# Design review: a minibinder against an M48 family peptidase

A tryptophan on a loop marks the middle of this site on an M48 family peptidase from Betaproteobacteria. The site also takes in a hydrophobic helix, a strand edge and several arginines. All structures and effects described here are computed predictions, and none has been checked by experiment.

Target sequence: MTQRDIDTALDLVRETLPQLGIPKHLCTRKLSPAGRVFGQYRWHSDTLRLNPRYLAHLSDDDALDLLDTLLHELLHKASPLWKQLRDSFRPHPDIWRKAGALTTKLGPAYLARRQVAHSVAA

Starting binder, 67 residues: SLRKLLAALREIYDYARREGASDREAARLVRAAVEEAIEDLQSDEEVYVMDEDTGREYWATLGDAIQ

Predicted structure:
């Protein structure tokens, strides 16, 4: 079990999307691995929750899903607080589209960094 | 910190009303914000702290990390 893929994604965001801001706290132990919630942002504690399924060995497709989930939550953090709260009760296709577009754009760089990070750890 | 919380709650209410939410809907958002804050202040979940100001990274209990 390793946080390496999450750390790689956060480093990529710090370098390429500094305007998003990185949450101060990361939690991988609150969401249920079997549940349908893959990520969550908590406004008051500035906590990014990610599903512990992302700590396993990930295929490239699963790693891109992690990047998309992470970007999705960071886009929530970047939204006005009232919108963050309203979006918790309704579909938010604007954030879905933005996260998807960013994942497509950054995906190749993410997978390349991920591959290097796995090689160094070996 | 109480002052910052009250300011955030006012912002939530005022902005929701400006965007067309009813009084009831705006109040619902304020309540949700308060409930989340209380849950996190009392939380025993373990978090990895990523403090960019100090560069320190470490594990802590969430309630302790945000006090």
């Amino acid at each position: 079990m390793t946080q390496r893929d999450i750390d790689t994604a956060l480093d990529l965001v710090r370098e390429t999307l500094p305007q998003l801001g990185i949450p101060k706290h990361l939690c991988t132990r609150k969401l249920s691995p079997a549940g349908r919630v893959f990520g969550q942002y908590r406004w008051h504690s500035d906590t990014l929750r990610l599903n512990p399924r992302y700590l396993a060995h990930l295929s490239d497709d699963d790693a891109l899903d992690l990047l998309d989930t992470l970007l999705h939550e960071l886009l929530h953090k970047a939204s006005p607080l009232w919108k963050q709260l309203r979006d918790s009760f309704r579909p938010h296709p604007d954030i879905w589209r933005k996260a998807g577009a960013l994942t497509t754009k950054l995906g190749p760089a993410y997978l390349a960094r991920r591959q290097v990070a796995h090689s160094v750890a070996a | 910190s109480l002052r910052k919380l009250l300011a955030a709650l006012r912002e939530i209410y005022d902005y929701a009303r400006r965007e067309g939410a009813s009084d009831r809907e705006a109040a619902r958002l304020v309540r949700a914000a308060v409930e989340e804050a209380i849950e996190d202040l009392q939380s025993d979940e373990e978090v990895y702290v990523m403090d960019e100001d100090t560069g320190r990274e470490y594990w802590a209990t969430l309630g302790d990390a945000i006090q």

In the starting model, two binder helices flank target Trp43 and extend over target Leu81, Trp82, Leu85 and Phe89. Binder Glu36, Glu39 and Asp40 form salt bridges with target Arg42, while the binder's first strand pairs with the backbone of target Lys24 and Leu26. Every replacement is in the binder, and each round is compared with the parent, the best design up to that point.

## The loop beside target Arg14

Round 1 changes Glu52 to Ile and is predicted to be deleterious. Glu52, in the loop after the first strand, forms a salt bridge with target Arg14, whereas isoleucine finds no lasting partner. New contacts appear elsewhere, binder Asp40 with target Arg49 and binder Met50 with target His25, but apparently do not make up for the lost charge pair. The parent stays.

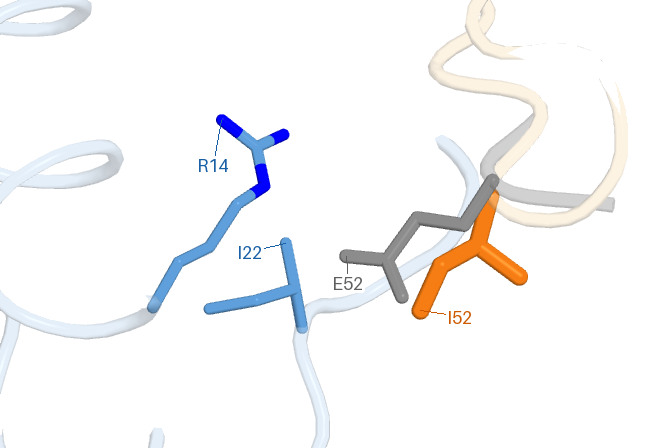
Glu52 to Ile near target Arg14 and Ile22, with the old side chain gray, the new one orange and target residues blue. The close-ups each come from a single predicted structure, whose polar contacts are dashed; the discussion ignores those that don't recur across predictions.

## The second helix and the strand beyond it

Round 2 combines Arg28 to Trp, Ala33 to Ile and Glu39 to Trp, and predicted affinity is far lower. In the parent, these second-helix residues respectively lie against target Phe89, nestle between target Trp43 and Leu85, and pair with target Arg42. The variant cannot be placed reliably on the target and is dropped. Crowding and loss of charge are both plausible causes.

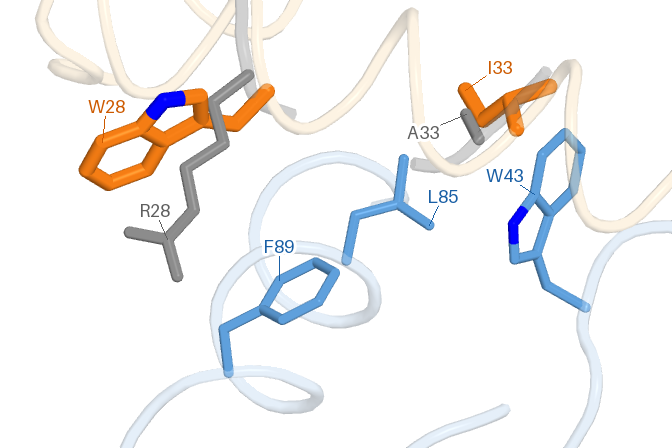
Ala33 to Ile and Arg28 to Trp, with target Trp43, Leu85 and Phe89.

Round 3 makes Arg28 to Met and Leu41 to Glu, a pair predicted to be beneficial. Methionine keeps the contact with target Phe89 without bringing a positive charge to an arginine-rich surface. Glu41 still rests against target His44 and adds a hydrogen bond to it. In the first helix, binder Glu11 gains a hydrogen bond to the backbone of target Leu81, while binder Ile12 and Glu19 leave target Trp82. Either replacement could be responsible, and both carry forward.

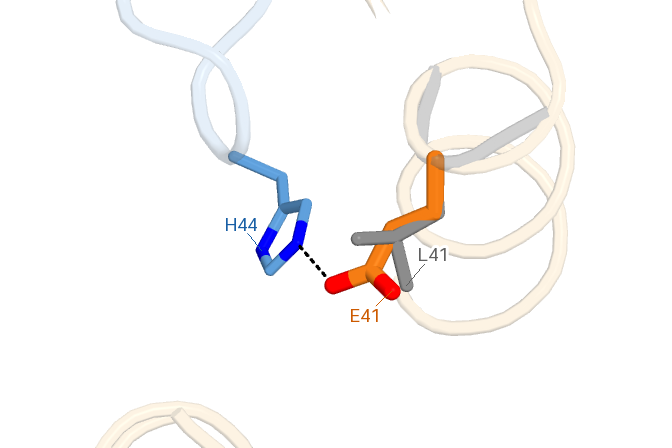
Leu41 to Glu beside target His44.

In round 4, Asp40 to Leu and Glu45 to Tyr are predicted to be strongly deleterious. The parent's Asp40 bridges to target Arg42 and hydrogen bonds with target Ser45. Its Glu45, in the following loop, bridges to target Arg49 and touches target Cys27 and Lys30. No dependable complex emerges for the variant, possibly because it removes acids facing a basic patch. Neither replacement is kept.

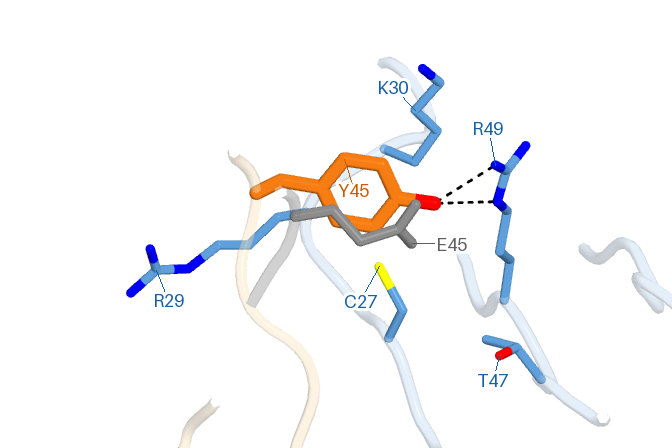
Glu45 to Tyr among target Cys27, Arg29, Lys30, Thr47 and Arg49.

Round 5 pairs Val47 to Leu with Trp59 to His, giving much lower predicted affinity. Leu47, in the first strand, meets target His25 as valine does. Position 59, in the second strand, only grazes the target, at Gln3 before and His25 after. Binder Val49 loses target His25, while binder Tyr48 and Met50 pick up contacts. The strand may shift, but the contacts do not explain so large a loss. The parent stands.

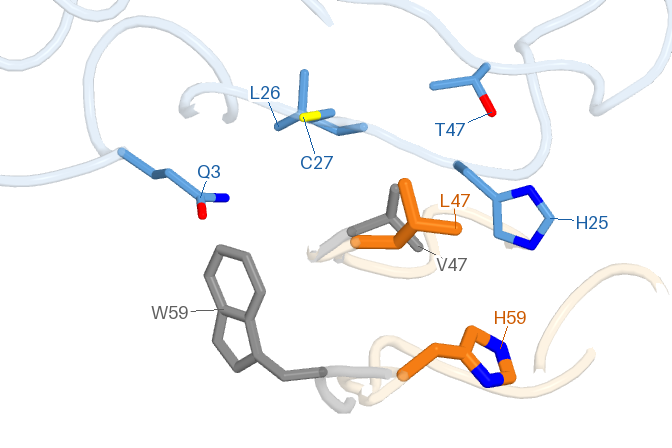
Val47 to Leu and Trp59 to His, with target Gln3, His25, Leu26 and Cys27.

## Around target Arg42, Trp43 and Arg29

Round 6 tries Glu36 to Asn with Leu62 to Tyr, and predicted affinity is lower. Glu36 lies along target Arg42 and Trp43, pairing with the arginine's charge and accepting a hydrogen bond from the tryptophan's backbone. The shorter, uncharged asparagine scarcely reaches either. Loop residue Tyr62 keeps target Ser45 and adds His25, but binder Ala33, Val49 and Ile66 each lose packing. The lost glutamate interactions are a likely cause, though not an isolated one, and the pair is discarded.

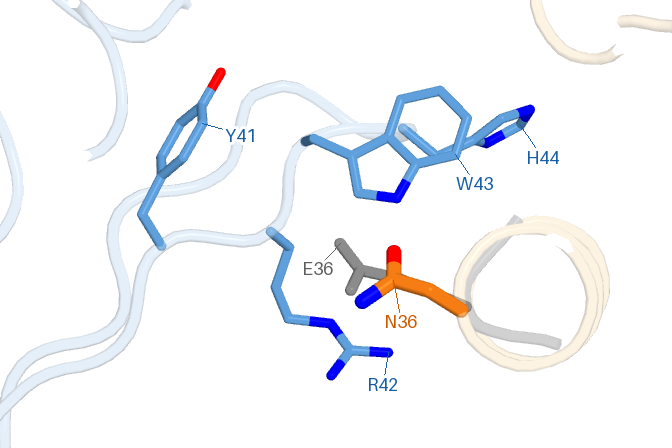
Glu36 to Asn beside target Tyr41, Arg42, Trp43 and His44.

Round 7, Glu46 to Pro, is predicted to be neutral. At the start of the first strand, a salt bridge to target Arg29 gives way to packing against the same residue. This charge pair therefore seems dispensable, or proline compensates for it. The parent keeps Glu46.

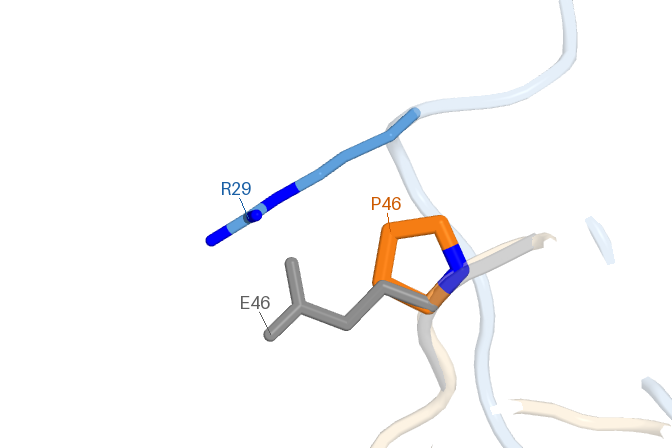
Glu46 to Pro next to target Arg29.

Round 8 brings together Glu36 to Trp, Asp40 to Thr and Ala65 to Tyr, with a large fall in predicted affinity. In the parent, the two acids engage target Arg42, Trp43 and Ser45, while loop residue Ala65 just brushes target His25. The variant has no trustworthy placement and is set aside. Stripping Arg42 of these partners may be the cause, although the added aromatic bulk could also interfere.

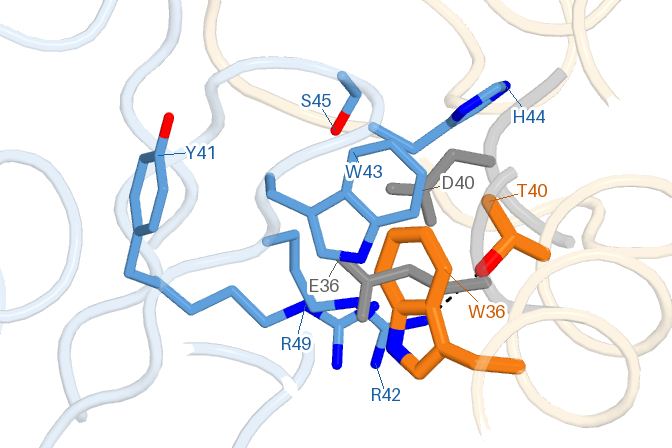
Glu36 to Trp and Asp40 to Thr, with target Arg42, Trp43, Ser45 and Arg49.

Round 9 changes only Glu36 to Phe, which is predicted to be deleterious. The ring lies against target Arg42, Trp43 and Leu85, and backbone hydrogen bonds appear from binder Phe36 to target Arg42 and from binder Ala33 to target Trp43. The glutamate's salt bridge and hydrogen bond are gone, however. This suggests that its polar interactions are worth more than extra hydrophobic contact, and Glu36 stays.

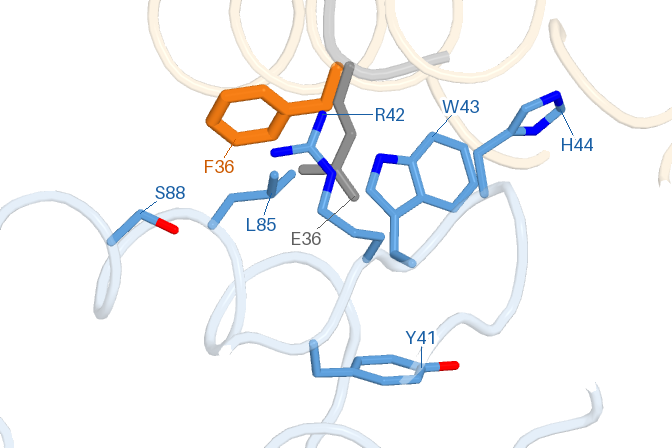
Glu36 to Phe among target Arg42, Trp43 and Leu85.

## The second helix and outlying positions

Round 10 makes Ala32 to Gly, Ala33 to Leu and Glu52 to Ile, and predicted affinity drops sharply. The parent's alanines sit close against the target, Ala32 on Phe89 and Ala33 on Trp43 and Leu85. The variant's binding mode is too uncertain to read. Glycine may loosen the helix and leucine may crowd it, while Ile52, which gives up the bridge to target Arg14, is already unfavorable alone. None carries forward.

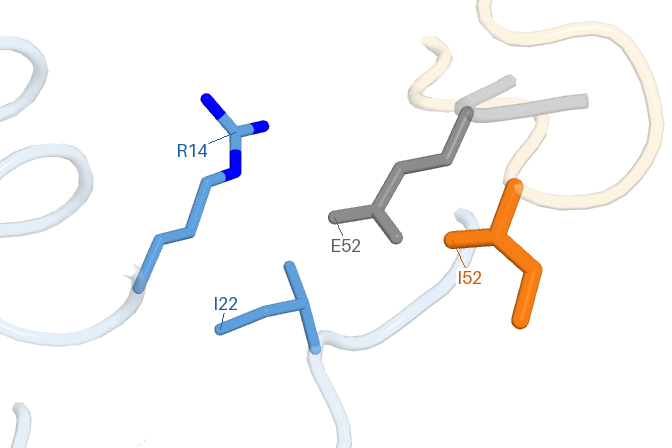
Glu52 to Ile, with target Arg14 and Ile22.

Round 11, Ile38 to Leu, leaves predicted affinity essentially unchanged. Neither side chain makes sustained contact with the target from this second-helix position, and the two are alike in size and hydrophobicity. Ile38 is retained.

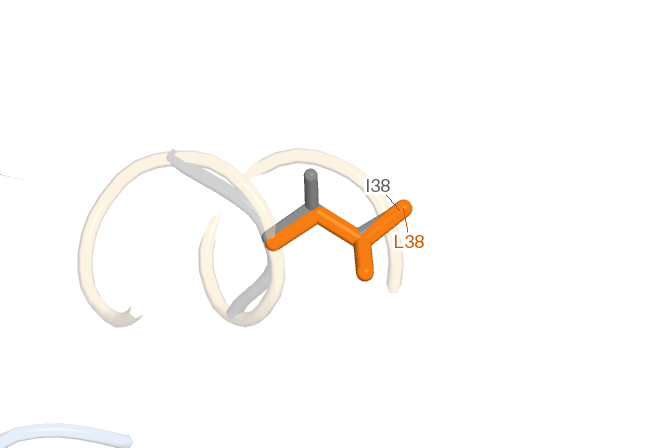
Ile38 to Leu, with no target residue close enough to draw.

Round 12 combines Ala21 to Val, Glu46 to Asp and Ala65 to Val, and predicted affinity is higher. Position 21, between the helices, stays clear of the target, and Asp46 preserves the salt bridge to target Arg29. Val65 settles against target His25, which alanine only skims. That packing is the most visible gain, but the round cannot separate the contributions. All three enter the parent.

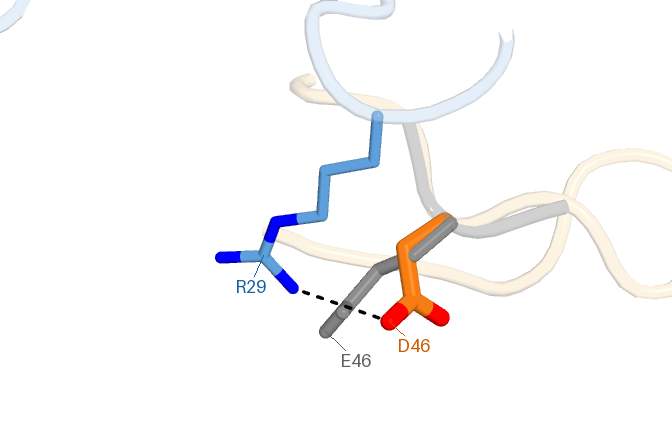
Glu46 to Asp next to target Arg29.

In round 13, Lys4 to Gln, Glu39 to Asp and Glu52 to Tyr are predicted to be strongly deleterious. Gln4, in the first helix, keeps lysine's contacts with target Trp43 and His44 and adds a hydrogen bond to the histidine. Tyr52 leans on target Arg14 and Ile22, which Glu52 hardly touches in this parent's model. The shorter Asp39 loses the salt bridge to target Arg42, so reach may matter as well as charge, though the other replacements could share the blame. The parent is unchanged.

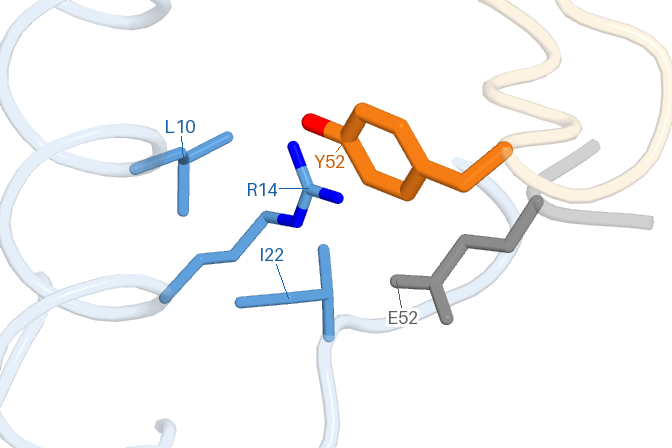
Glu52 to Tyr near target Leu10, Arg14 and Ile22.

Round 14 tries Ala33 to Leu, Val65 to Phe and Ile66 to Glu, for a far lower predicted affinity. Leu33 still touches target Trp43 and Leu85, but binder Leu5 loses Trp43 and binder Glu41 loses its hydrogen bond to target His44. New contacts at binder Ala32, Glu39 and Asp40 also hint that the helices shift. Meanwhile, positions 65 and 66 let go of target His25 and Ser45, respectively. Either disturbance could account for the loss, and the set is rejected.

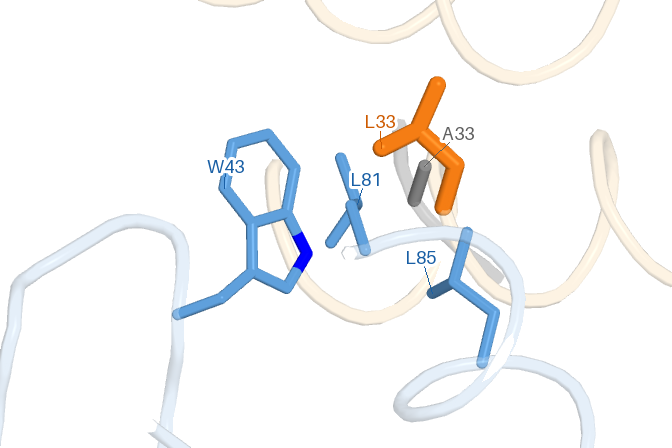
Ala33 to Leu among target Trp43, Leu81 and Leu85.

## Around target Cys27, Lys30 and His44

Round 15 shortens Glu45 to Asp and is predicted to be beneficial. Aspartate keeps the salt bridge to target Arg49 and adds one to target Lys30, against which glutamate merely rests. It gives up target Cys27, which binder Val47 now touches. The shorter side chain seems to hold its charge better between the basic residues, and Asp45 is adopted.

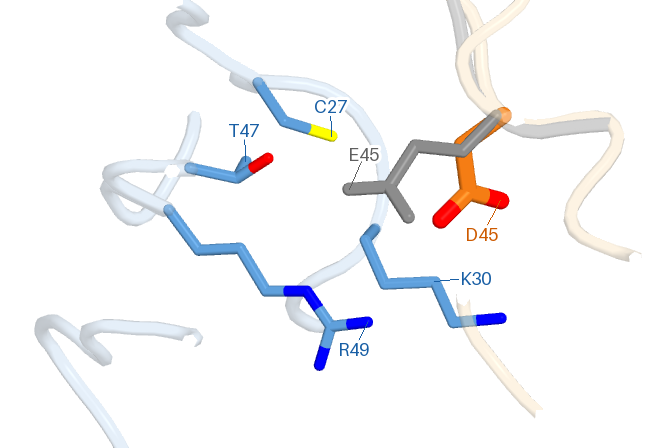
Glu45 to Asp among target Cys27, Lys30, Thr47 and Arg49.

Round 16 pairs Glu41 to Leu with Val47 to Ile, and predicted affinity is lower. Leu41 stays against target His44 but cannot hydrogen bond to it, although binder Ser1 gains a backbone hydrogen bond there. Ile47 keeps target His25 and Cys27 and adds Leu26. Together with round 3, this points toward glutamate at position 41, but neither round isolates it. The parent is retained.

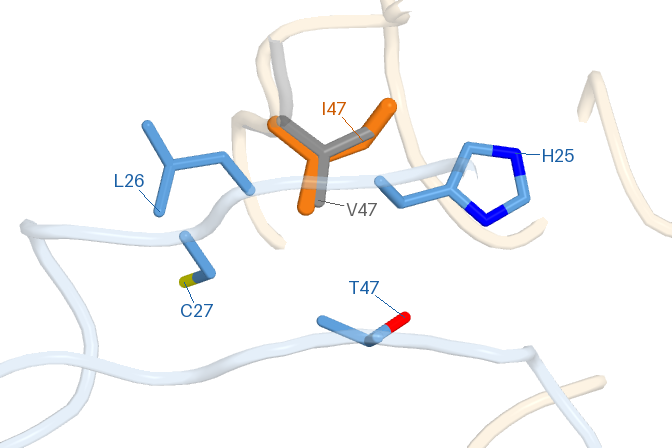
Val47 to Ile beside target His25, Leu26, Cys27 and Thr47.

## The whole interface

The best design is the one from round 15, with far higher predicted affinity than the start. It carries Ala21 to Val, Arg28 to Met, Leu41 to Glu, Glu45 to Asp, Glu46 to Asp and Ala65 to Val.

Final binder: SLRKLLAALREIYDYARREGVSDREAAMLVRAAVEEAIEDEQSDDDVYVMDEDTGREYWATLGDVIQ

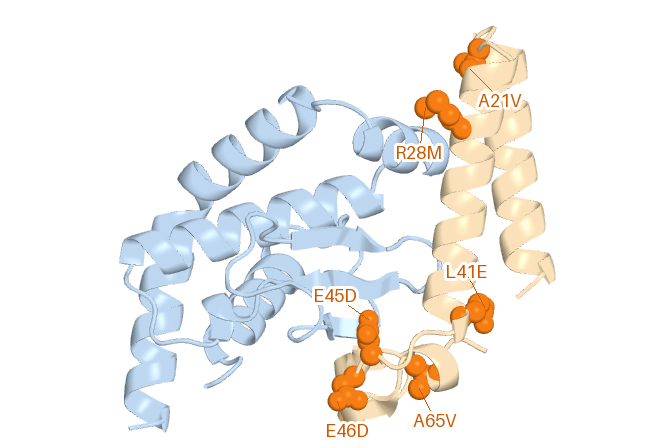
The final complex, with the target pale blue, the binder pale orange and side chains that differ from the start as orange spheres.

The predictions favor acids of suitable length opposite the target's basic residues. Single replacements give the clearest support to binder Glu36 at target Arg42 and Trp43, binder Asp45 between target Lys30 and Arg49, and binder Glu52 at target Arg14. Combined replacements also suggest keeping binder Glu39 and Asp40 at target Arg42, and binder Glu41 at target His44. Binder positions 38 and 46 appear more tolerant.

The favored packing is close and compact. Binder Ala32 and Ala33, with Met28 and Leu29, cover target Trp43, Leu85 and Phe89. Binder Val47, Val49 and Val65 gather on target His25, beside the backbone pairing made by binder Tyr48 and Met50. The predictions disfavor trading the key acids for hydrophobic or aromatic side chains, even where these add contact. Larger residues at binder positions 33 and 47 are also best avoided, since every round containing one lowers predicted affinity, although none tests it alone.